Antibody variants against the RRM domain of Binding partner of ACD11 1

The target is the RRM domain of Binding partner of ACD11 1, from Arabidopsis thaliana.

Target sequence: RSVKVGNLSSGATEHDIKEFFSFSGEVESIDIQSNEHSAYVTFKETQGAETAVLLSGASIADQSVIIELAPN

Starting antibody Fv: VH: EVQLVQSGAEVKKPGESLKISCKGSGYDFTSYALGWVRQMPGKGLEWMGYIFLKFKLIRYSEKFKVQVTISADKSISTAYLQWSSLKASDTAMYYCARLLFGPDVLGLLDVWGQGTLVTVSS VL: DIVMTQTPLSLSVTPGQPASISCRSSQSLLGSLGNNNLHWYLQKPGQSPQLLIYEVSNRYSGVPDRFSGSGSGTDFTLKISRVEAEDVGVYYCMQALGKTLTFGQGTKVEIK

The two are predicted to dock like this:
């Protein structure tokens, strides 16, 4: 139910991330790892994570990110 | 009514550049991906890639990623397929199609353009 | 890469008779929601392809009920219960699992 978002801009807010991933499904939680330029996004449904991976390479806060499934 | 209207047929020589267009109407152009499909004479359909403006995402089929450039101009709801140097093997019909994917449906080409015939010959 | 294999590649049918087209994928097309990411398109002579059936069995708007789709996982079938003259053309299956799209080779349907 989770993805890791890599190459995340330091300017990306929780709002930016939530708005972006709302396309994929309902977001349950966001855990921003500022020191690693990454975040973990957990969806209420497994399908949200699978759809989110299809958006890998897209831009959040004007920076291209890497989106991959994360172990729960 | 959702429509995709493509630019007219092209007759070109090897080595020439070309940019063909696909204009969308009747829907929010940036909210859906737009894909390109090649059909060589007498052959089947081949997916080339797509552009999804909402996410600033361009994705290419591995076969085509060094052969063509996909782009768009959102101000006029138009996507483009472009070659820097045409080859005779680029002779084909090229279709654009609206690509739906999201939580409920993945990878559906629901509305197609009329096609642009590109002929490349010496 | 997922390879899509259609059989037969050509089909000649007497008007009013049924037709059946098989599509097999090299990998399961089953998604996490239990849906199969398999779609069918028809390209009539001289025309653009058009969406016929999506997600195995759902007819697109305006598609007659003589068209039906079935299957799961790796093995899918399109059936036309009674072929009419307007049904001639090339039928393609397409997988849409993940980041890539792959068409089958096509099945040409003709009236004899």
């Amino acid at each position: 139910r989770s993805v890791k978002v890599g190459n995340l801009s330091s300017g990306a807010t929780e709002h930016d991330i939530k708005e972006f991933f709302s396309f994929s499904g309902e977001v349950e939680s966001i855990d921003i790892q500022s020191n690693e330029h990454s975040a973990y996004v957990t969806f209420k449904e497994t399908q949200g994570a699978e759809t989110a991976v299809l958006l890998s390479g897209a831009s959040i806060a004007d920076q291209s990110v890497i989106i991959e499934l994360a172990p729960n | 009514e959702v429509q995709l209207v493509q630019s007219g047929a092209e007759v070109k020589k090897p080595g020439e550049s070309l940019k063909i267009s696909c204009k969308g109407s009747g829907y929010d152009f940036t909210s859906y991906a737009l894909g390109w499909v090649r059909q060589m004479p007498g052959k089947g359909l081949e997916w080339m890639g797509y552009i999804f403006l909402k996410f600033k995402l361009i994705r290419y089929s591995e076969k085509f990623k060094v052969q063509v450039t996909i782009s768009a101009d959102k101000s006029i709801s138009t996507a483009y397929l472009q070659w820097s140097s045409l080859k005779a093997s680029d002779t084909a019909m090229y279709y654009c199609a609206r690509l739906l994917f999201g939580p409920d449906v993945l990878g559906l080409l629901d509305v197609w353009g009329q096609g642009t015939l590109v002929t490349v010959s010496s | 890469d997922i390879v899509m294999t259609q059989t037969p590649l050509s089909l000649s049918v007497t008007p009013g008779q049924p037709a059946s087209i098989s599509c097999r994928s090299s990998q399961s097309l089953l998604g996490s929601l239990g849906n199969n990411n398999l779609h069918w398109y028809l390209q009539k002579p001289g025309q653009s392809p058009q969406l016929l059936i999506y997600e195995v069995s759902n007819r697109y708007s305006g598609v007659p009920d003589r068209f039906s789709g079935s299957g799961s996982g790796t093995d899918f079938t399109l059936k036309i219960s009674r072929v009419e003259a307007e049904d001639v053309g090339v039928y393609y299956c397409m997988q849409a699992l993940g980041k890539t799209l792959t068409f089958g080779q096509g099945t040409k349907v003709e009236i004899k």

Every structure and binding outcome here is a computed prediction, and none comes from a measurement.

The first candidate carries heavy Phe55Glu in CDR-H2 (numbering runs sequentially along each chain), and predicted affinity falls sharply. The phenylalanine rests against target Phe20, Phe23, Leu55 and Ala58, while its backbone hydrogen-bonds to that of target Ser59. With glutamate, no reliable bound arrangement emerges, probably because burying a charge in this greasy patch is costly. The starting design remains the running best.

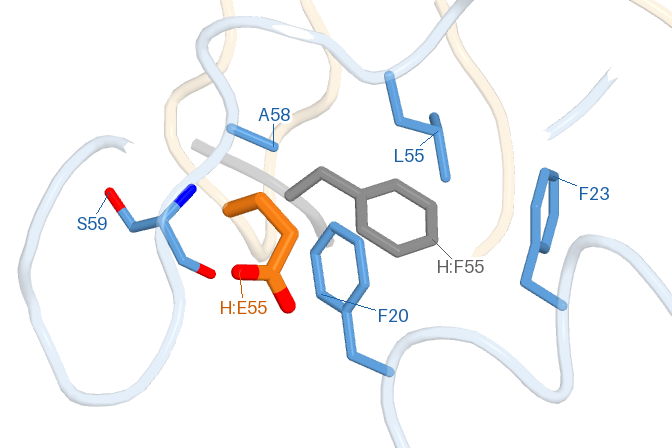
Heavy Phe55Glu laid onto the starting pose, with the old side chain gray, the new one orange, and target Phe20, Phe23, Leu55, Ala58 and Ser59 blue. Here and below, any dashes link polar atoms that lie close in one sampled model; only those that persist from model to model count as bonds in the text.

Heavy Phe101Val and Asp104Ile, both in CDR-H3, leave predicted affinity about the same. Position 101 trades its contact with target Leu54 for one with target Phe23, and position 104 only grazes target Gln47, whether charged or hydrophobic. Neither replacement is kept.

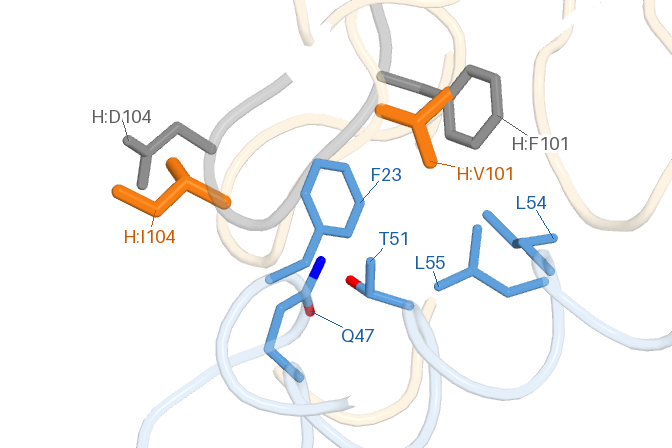
Heavy Phe101Val and Asp104Ile with target Phe23, Gln47 and Leu54.

Pairing heavy Phe55Tyr with Leu106Tyr in CDR-H3 has a strongly negative predicted effect. The antibody can no longer be placed with confidence. Tyrosine brings a hydroxyl to the hydrophobic site at 55, and a bulky ring to 106, where leucine only brushes target Thr51 and Leu54. Either could be responsible, and both are dropped.

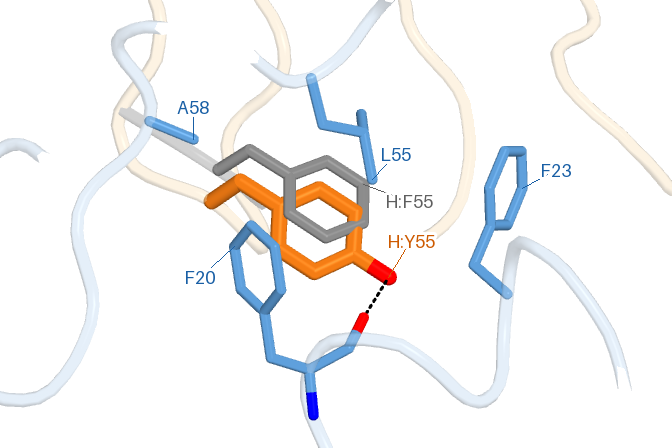
Heavy Phe55Tyr with target Phe20, Phe23, Leu55 and Ala58.

Heavy Gly107Gln in CDR-H3 comes with light Leu33Asp in CDR-L1, and predicted affinity rises. The glycine has no lasting contact, whereas glutamine reaches target Leu54 on a helix. Light 33 lies against target Gln47 both before and after, though a polar side chain may suit that neighbor better. The two contributions cannot be separated, and the pair becomes the running best.

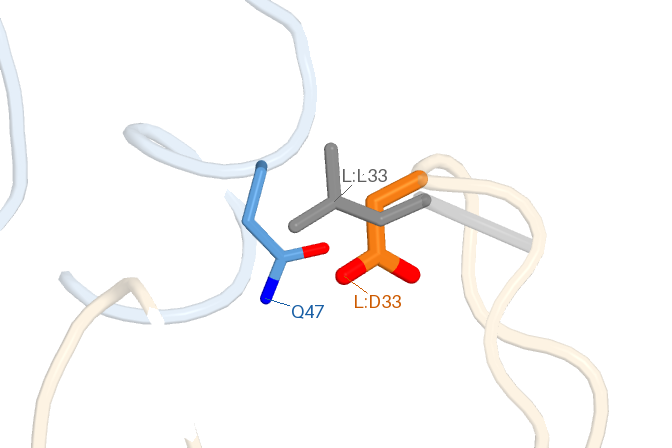
Light Leu33Asp beside target Gln47.

The candidate with heavy Phe55Tyr and Phe101Trp is far inferior by the score, and is set aside. Tryptophan touches target Leu54 and Leu55, just as heavy Phe101 does in the running best. Tyrosine keeps most contacts at 55 and adds a hydrogen bond to the backbone of target Phe20, but loses target Phe23. Both candidates containing this tyrosine fare badly, which casts suspicion on its hydroxyl, although neither tests it alone.

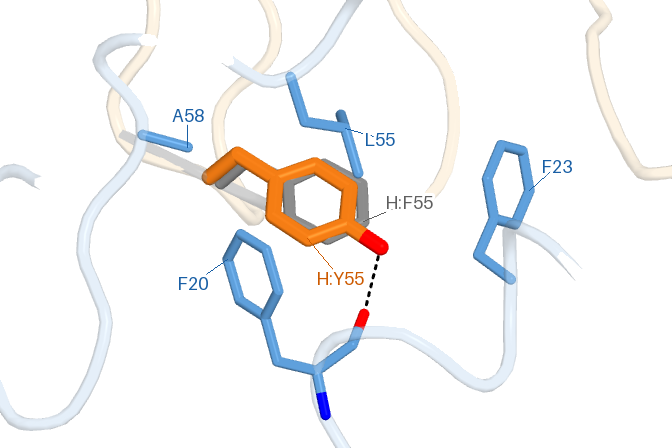
Heavy Phe55Tyr among target Phe20, Phe23, Leu55 and Ala58.

With light Gly31Arg in CDR-L1 and Gly98Trp in CDR-L3, the predicted effect is neutral. The glycines just skim target Glu50 and Leu54, respectively. Arginine makes only glancing contact with target Gln47, Glu50 and Thr51, while tryptophan settles against target Glu50 and Leu54. Light Ser32 meanwhile loses its backbone hydrogen bond to target Glu50, which may cancel the added packing. The running best stands.

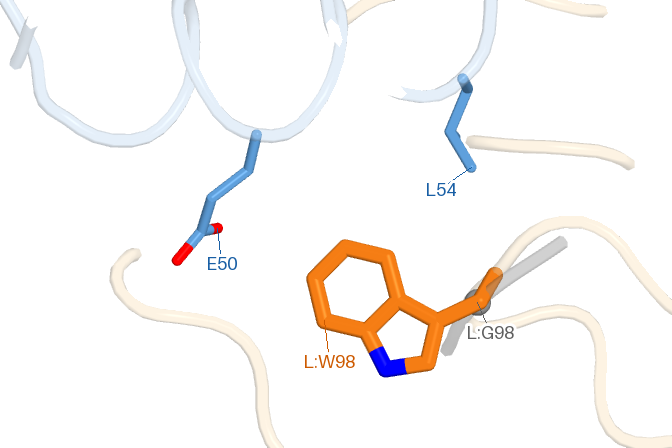
Light Gly98Trp with target Glu50 and Leu54.

Light Ser32Phe, in CDR-L1, leaves predicted affinity essentially level. Serine touches target Thr46 and hydrogen-bonds to target Glu50 through both side chain and backbone. Phenylalanine retains the backbone bond and spreads over target Thr46, Glu50 and Leu69, and heavy Phe52 gains contact with target Leu55. However, the side-chain bond is gone and light Asp33 now sits near the equally negative target Glu50. Gains and losses plausibly balance, and the serine stays.

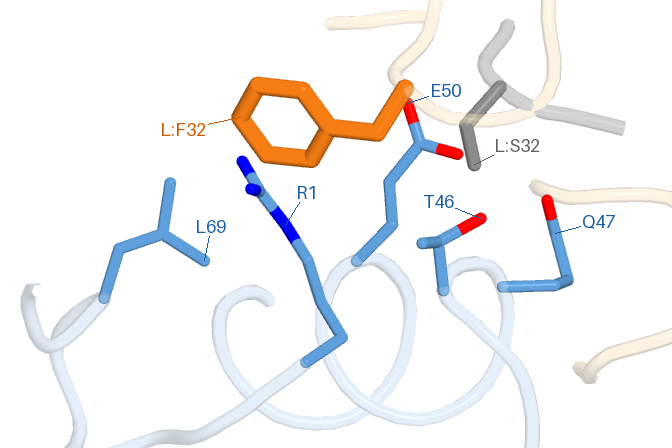
Light Ser32Phe with target Thr46, Gln47, Glu50 and Leu69.

When heavy Pro103Leu in CDR-H3 is combined with light Asp33Asn, predicted affinity increases. Proline's contact with target Ser24 gives way to a hydrogen bond from the leucine backbone to target Gln47. Asparagine stays against that same glutamine while removing a negative charge from the vicinity of target Glu50.

Elsewhere, heavy Phe52 meets target Leu55, heavy Leu106 meets target Glu50, and light Ser32 hydrogen-bonds to target Thr46, while heavy Phe101 leaves target Leu55. Releasing proline's backbone constraint may let the loop resettle, and losing the charge may also help. Both replacements enter the running best.

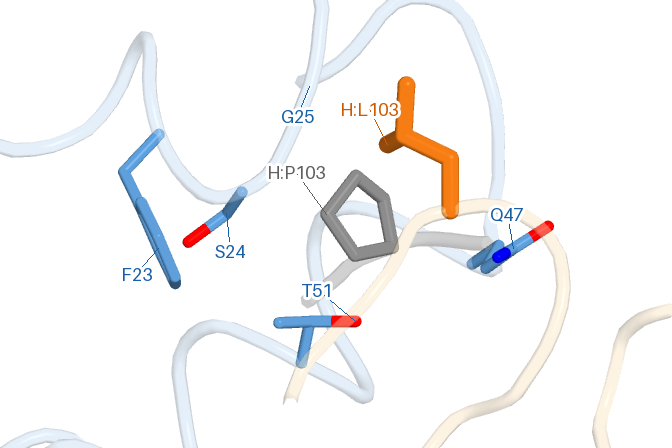
Heavy Pro103Leu with target Phe23, Ser24, Gln47 and Thr51.

Heavy Phe52Leu, in CDR-H2, makes predicted affinity decrease. The aromatic ring lies against target Phe23 and Leu55, but leucine scarcely reaches the latter and misses the former. The smaller side chain seems unable to span this patch, and new contact between light Ser32 and target Glu50 does not compensate. Phenylalanine is retained.

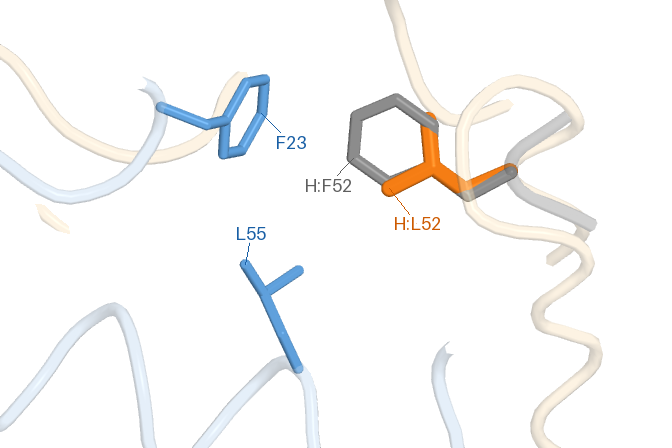
Heavy Phe52Leu beside target Phe23 and Leu55.

For heavy Leu57Trp, also in CDR-H2, the predicted effect is large and negative. Leucine fits against target Leu55, Gly57 and Ala58, where a helix leads into a strand. The tryptophan candidate yields no trustworthy complex, suggesting that its double ring is too big for a site so close to the target's backbone. It is discarded.

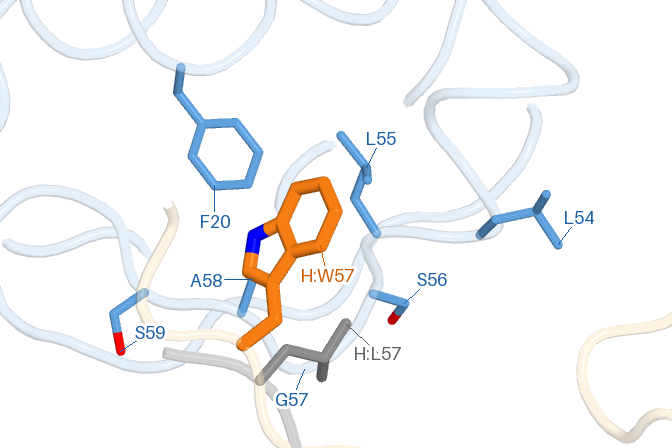
Heavy Leu57Trp with target Phe20 and the stretch from Leu54 to Ser59.

Heavy Leu57Trp together with Gln107Met is far inferior to the running best by the score. Without a dependable bound structure, there is no telling whether methionine preserves glutamine's contact with target Leu54. Tryptophan alone already produces a large drop, so this says little about methionine except that it offers no rescue. Neither is adopted.

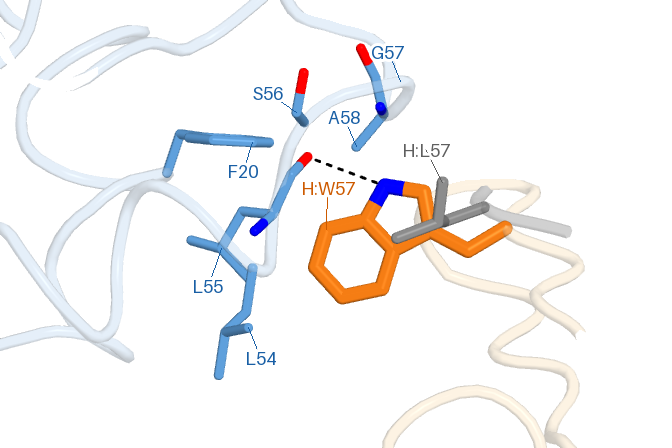
Heavy Leu57Trp with target Phe20 and the stretch from Leu54 to Ala58.

With heavy Phe101Ile alone, predicted affinity rises. Phenylalanine presses against target Phe23 and Leu54, whereas isoleucine only lightly touches those two and target Thr51, so its own contacts do not explain the gain. Heavy Tyr50 in CDR-H2, however, acquires a hydrogen bond to the backbone of target Leu54. Perhaps the smaller side chain lets other residues seat better. This candidate is the new running best.

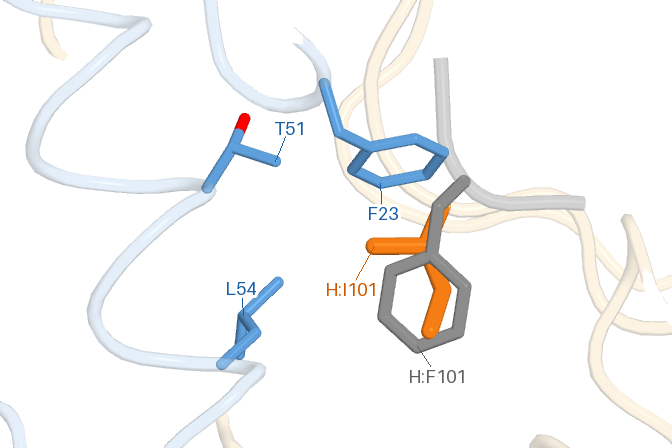
Heavy Phe101Ile with target Phe23, Thr51 and Leu54.

Light Asn33Asp plus Lys99Leu in CDR-L3 produces no clear change in predicted affinity. Aspartate remains against target Gln47 but lacks asparagine's hydrogen bond to it, and light Ser32 loses its bond to target Thr46. Light 99 shifts from target Val53 to Leu54, a hydrophobic pairing that might offset those losses. The running best is unchanged.

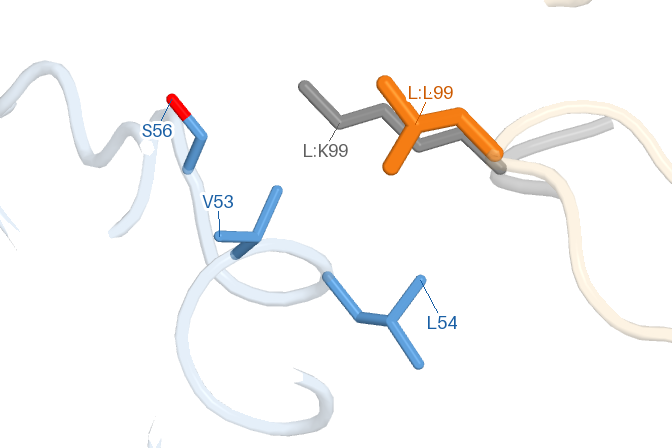
Light Lys99Leu with target Val53, Leu54 and Ser56.

The replacements heavy Phe52Gly and Phe55Ile make predicted affinity fall steeply. They remove both CDR-H2 rings that cover target Phe23 and Leu55, and no convincing binding mode remains. Glycine has no side chain to offer, and branched isoleucine probably imitates a flat ring poorly. Their shares of the loss are unknown, and neither goes forward.

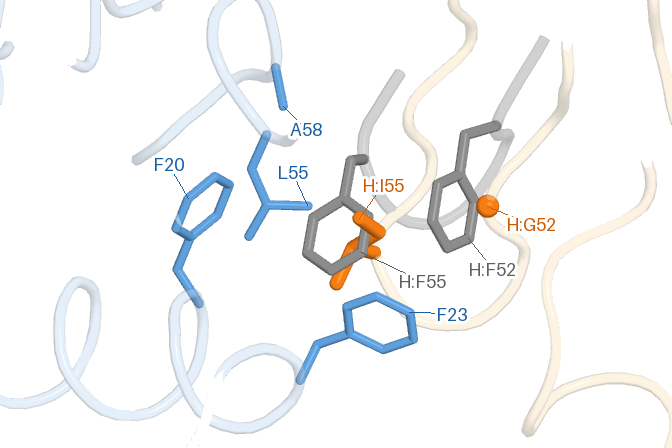
Heavy Phe52Gly and Phe55Ile with target Phe20, Phe23, Leu55 and Ala58.

A candidate bearing heavy Leu103Tyr and Leu106Gly is inferior by the score. Heavy Leu103 has no persistent contact in the running best, and tyrosine there reaches target Ser24, Glu45, Gln47 and Gly48. Glycine at 106, though, gives up target Glu50, Thr51 and Leu54. The hydrogen bonds from heavy Tyr50 to target Leu54 and from light Ser32 to target Thr46 also vanish. These losses appear to outweigh the new packing, and both leucines stay.

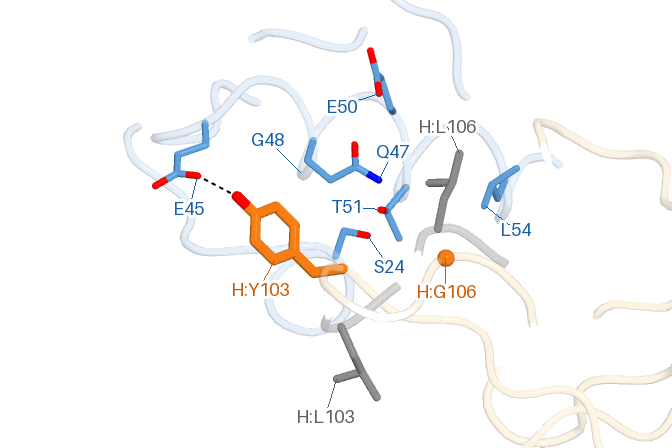
Heavy Leu103Tyr and Leu106Gly with target Ser24, Glu45, Gln47, Glu50, Thr51 and Leu54.

On combining heavy Phe55Trp and Leu106Asn, predicted affinity decreases greatly. Tryptophan holds on to target Phe20, Phe23, Ala58 and Ser59 but loses target Leu55, which heavy Ile101 now touches. Asparagine exchanges leucine's packing along the helix for a hydrogen bond to target Thr51. Heavy Tyr50 and light Ser32 again lose their bonds to target Leu54 and Thr46. Either replacement could disturb the fit, and neither is kept.

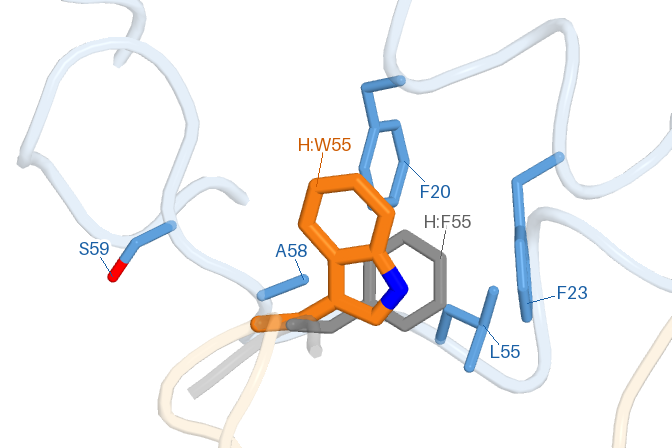
Heavy Phe55Trp with target Phe20, Phe23, Leu55, Ala58 and Ser59.

Heavy Leu106Ile with light Gly31Ala has a strongly negative predicted effect. Isoleucine fails to maintain leucine's contacts with target Glu50, Thr51 and Leu54, and alanine loses glycine's faint touch on target Glu50. CDR-H3 seems to shift, as heavy Leu103 picks up target Ser24 and Thr51 and heavy Val105 meets target Gln47. Hydrogen bonds disappear from heavy Tyr50 to target Leu54, and from light Ser32 to target Thr46 and Gln47. Branching near the backbone or the loss of glycine's flexibility could each reshape a loop. The running best holds.

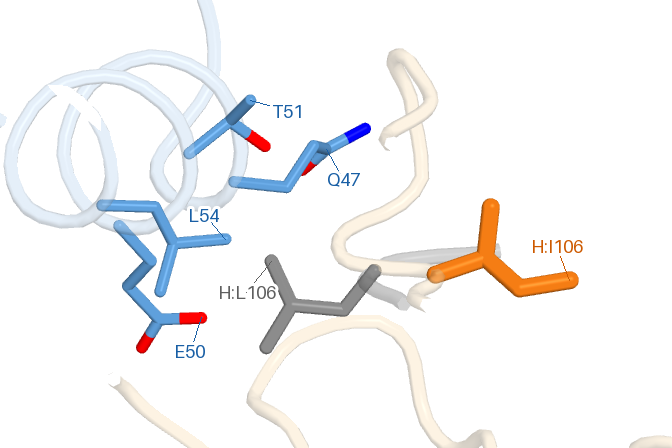
Heavy Leu106Ile with target Gln47, Glu50, Thr51 and Leu54.

The best design overall differs from the start by heavy Phe101Ile, Pro103Leu and Gly107Gln and light Leu33Asn. It is far superior to the start by the computed score, and its interface is predicted with moderate confidence.

Final antibody Fv: VH: EVQLVQSGAEVKKPGESLKISCKGSGYDFTSYALGWVRQMPGKGLEWMGYIFLKFKLIRYSEKFKVQVTISADKSISTAYLQWSSLKASDTAMYYCARLLIGLDVLQLLDVWGQGTLVTVSS VL: DIVMTQTPLSLSVTPGQPASISCRSSQSLLGSNGNNNLHWYLQKPGQSPQLLIYEVSNRYSGVPDRFSGSGSGTDFTLKISRVEAEDVGVYYCMQALGKTLTFGQGTKVEIK

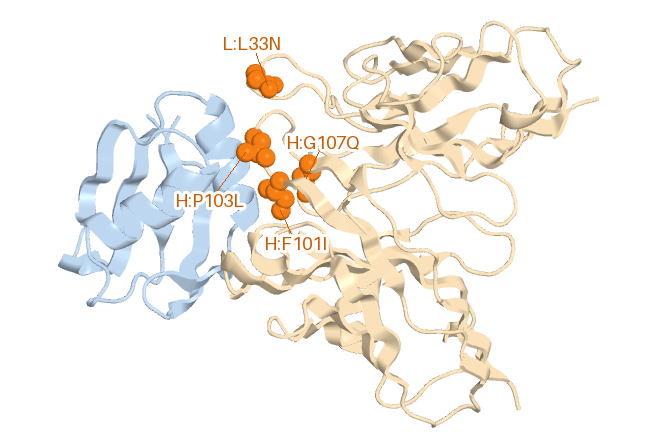
The whole final complex, with the target pale blue, the antibody pale orange, and side chains that differ from the start as orange spheres.

Against this target, the predictions favor closely fitted hydrophobic side chains over target Phe20, Phe23, Leu55 and Ala58: phenylalanine at heavy 52 and 55, and leucine at heavy 57. Polar contacts surround that core. Heavy Tyr50 and Arg59 hydrogen-bond to the target's backbone, the backbone of heavy Phe55 pairs with target Ser59, and heavy Lys56 forms a salt bridge with target Asp62, although no candidate tests these separately.

Along the target helix from Thr46 to Leu54, the favored combination has leucine at heavy 106 and glutamine at heavy 107 for packing, with light Ser32 and Asn33 supplying hydrogen bonds. Isoleucine is preferred to phenylalanine at heavy 101, and leucine at heavy 103 has support only as part of a pair. Several light-chain replacements are tolerated, but extra bulk there brings no predicted gain.

The predictions argue against charge at heavy 55, a smaller side chain at heavy 52 and tryptophan at heavy 57. Every candidate that alters heavy Phe55 or Leu106 does worse, even with a close chemical relative, though most carry a second replacement. New contacts do not appear to pay when they cost the existing packing and hydrogen bonds.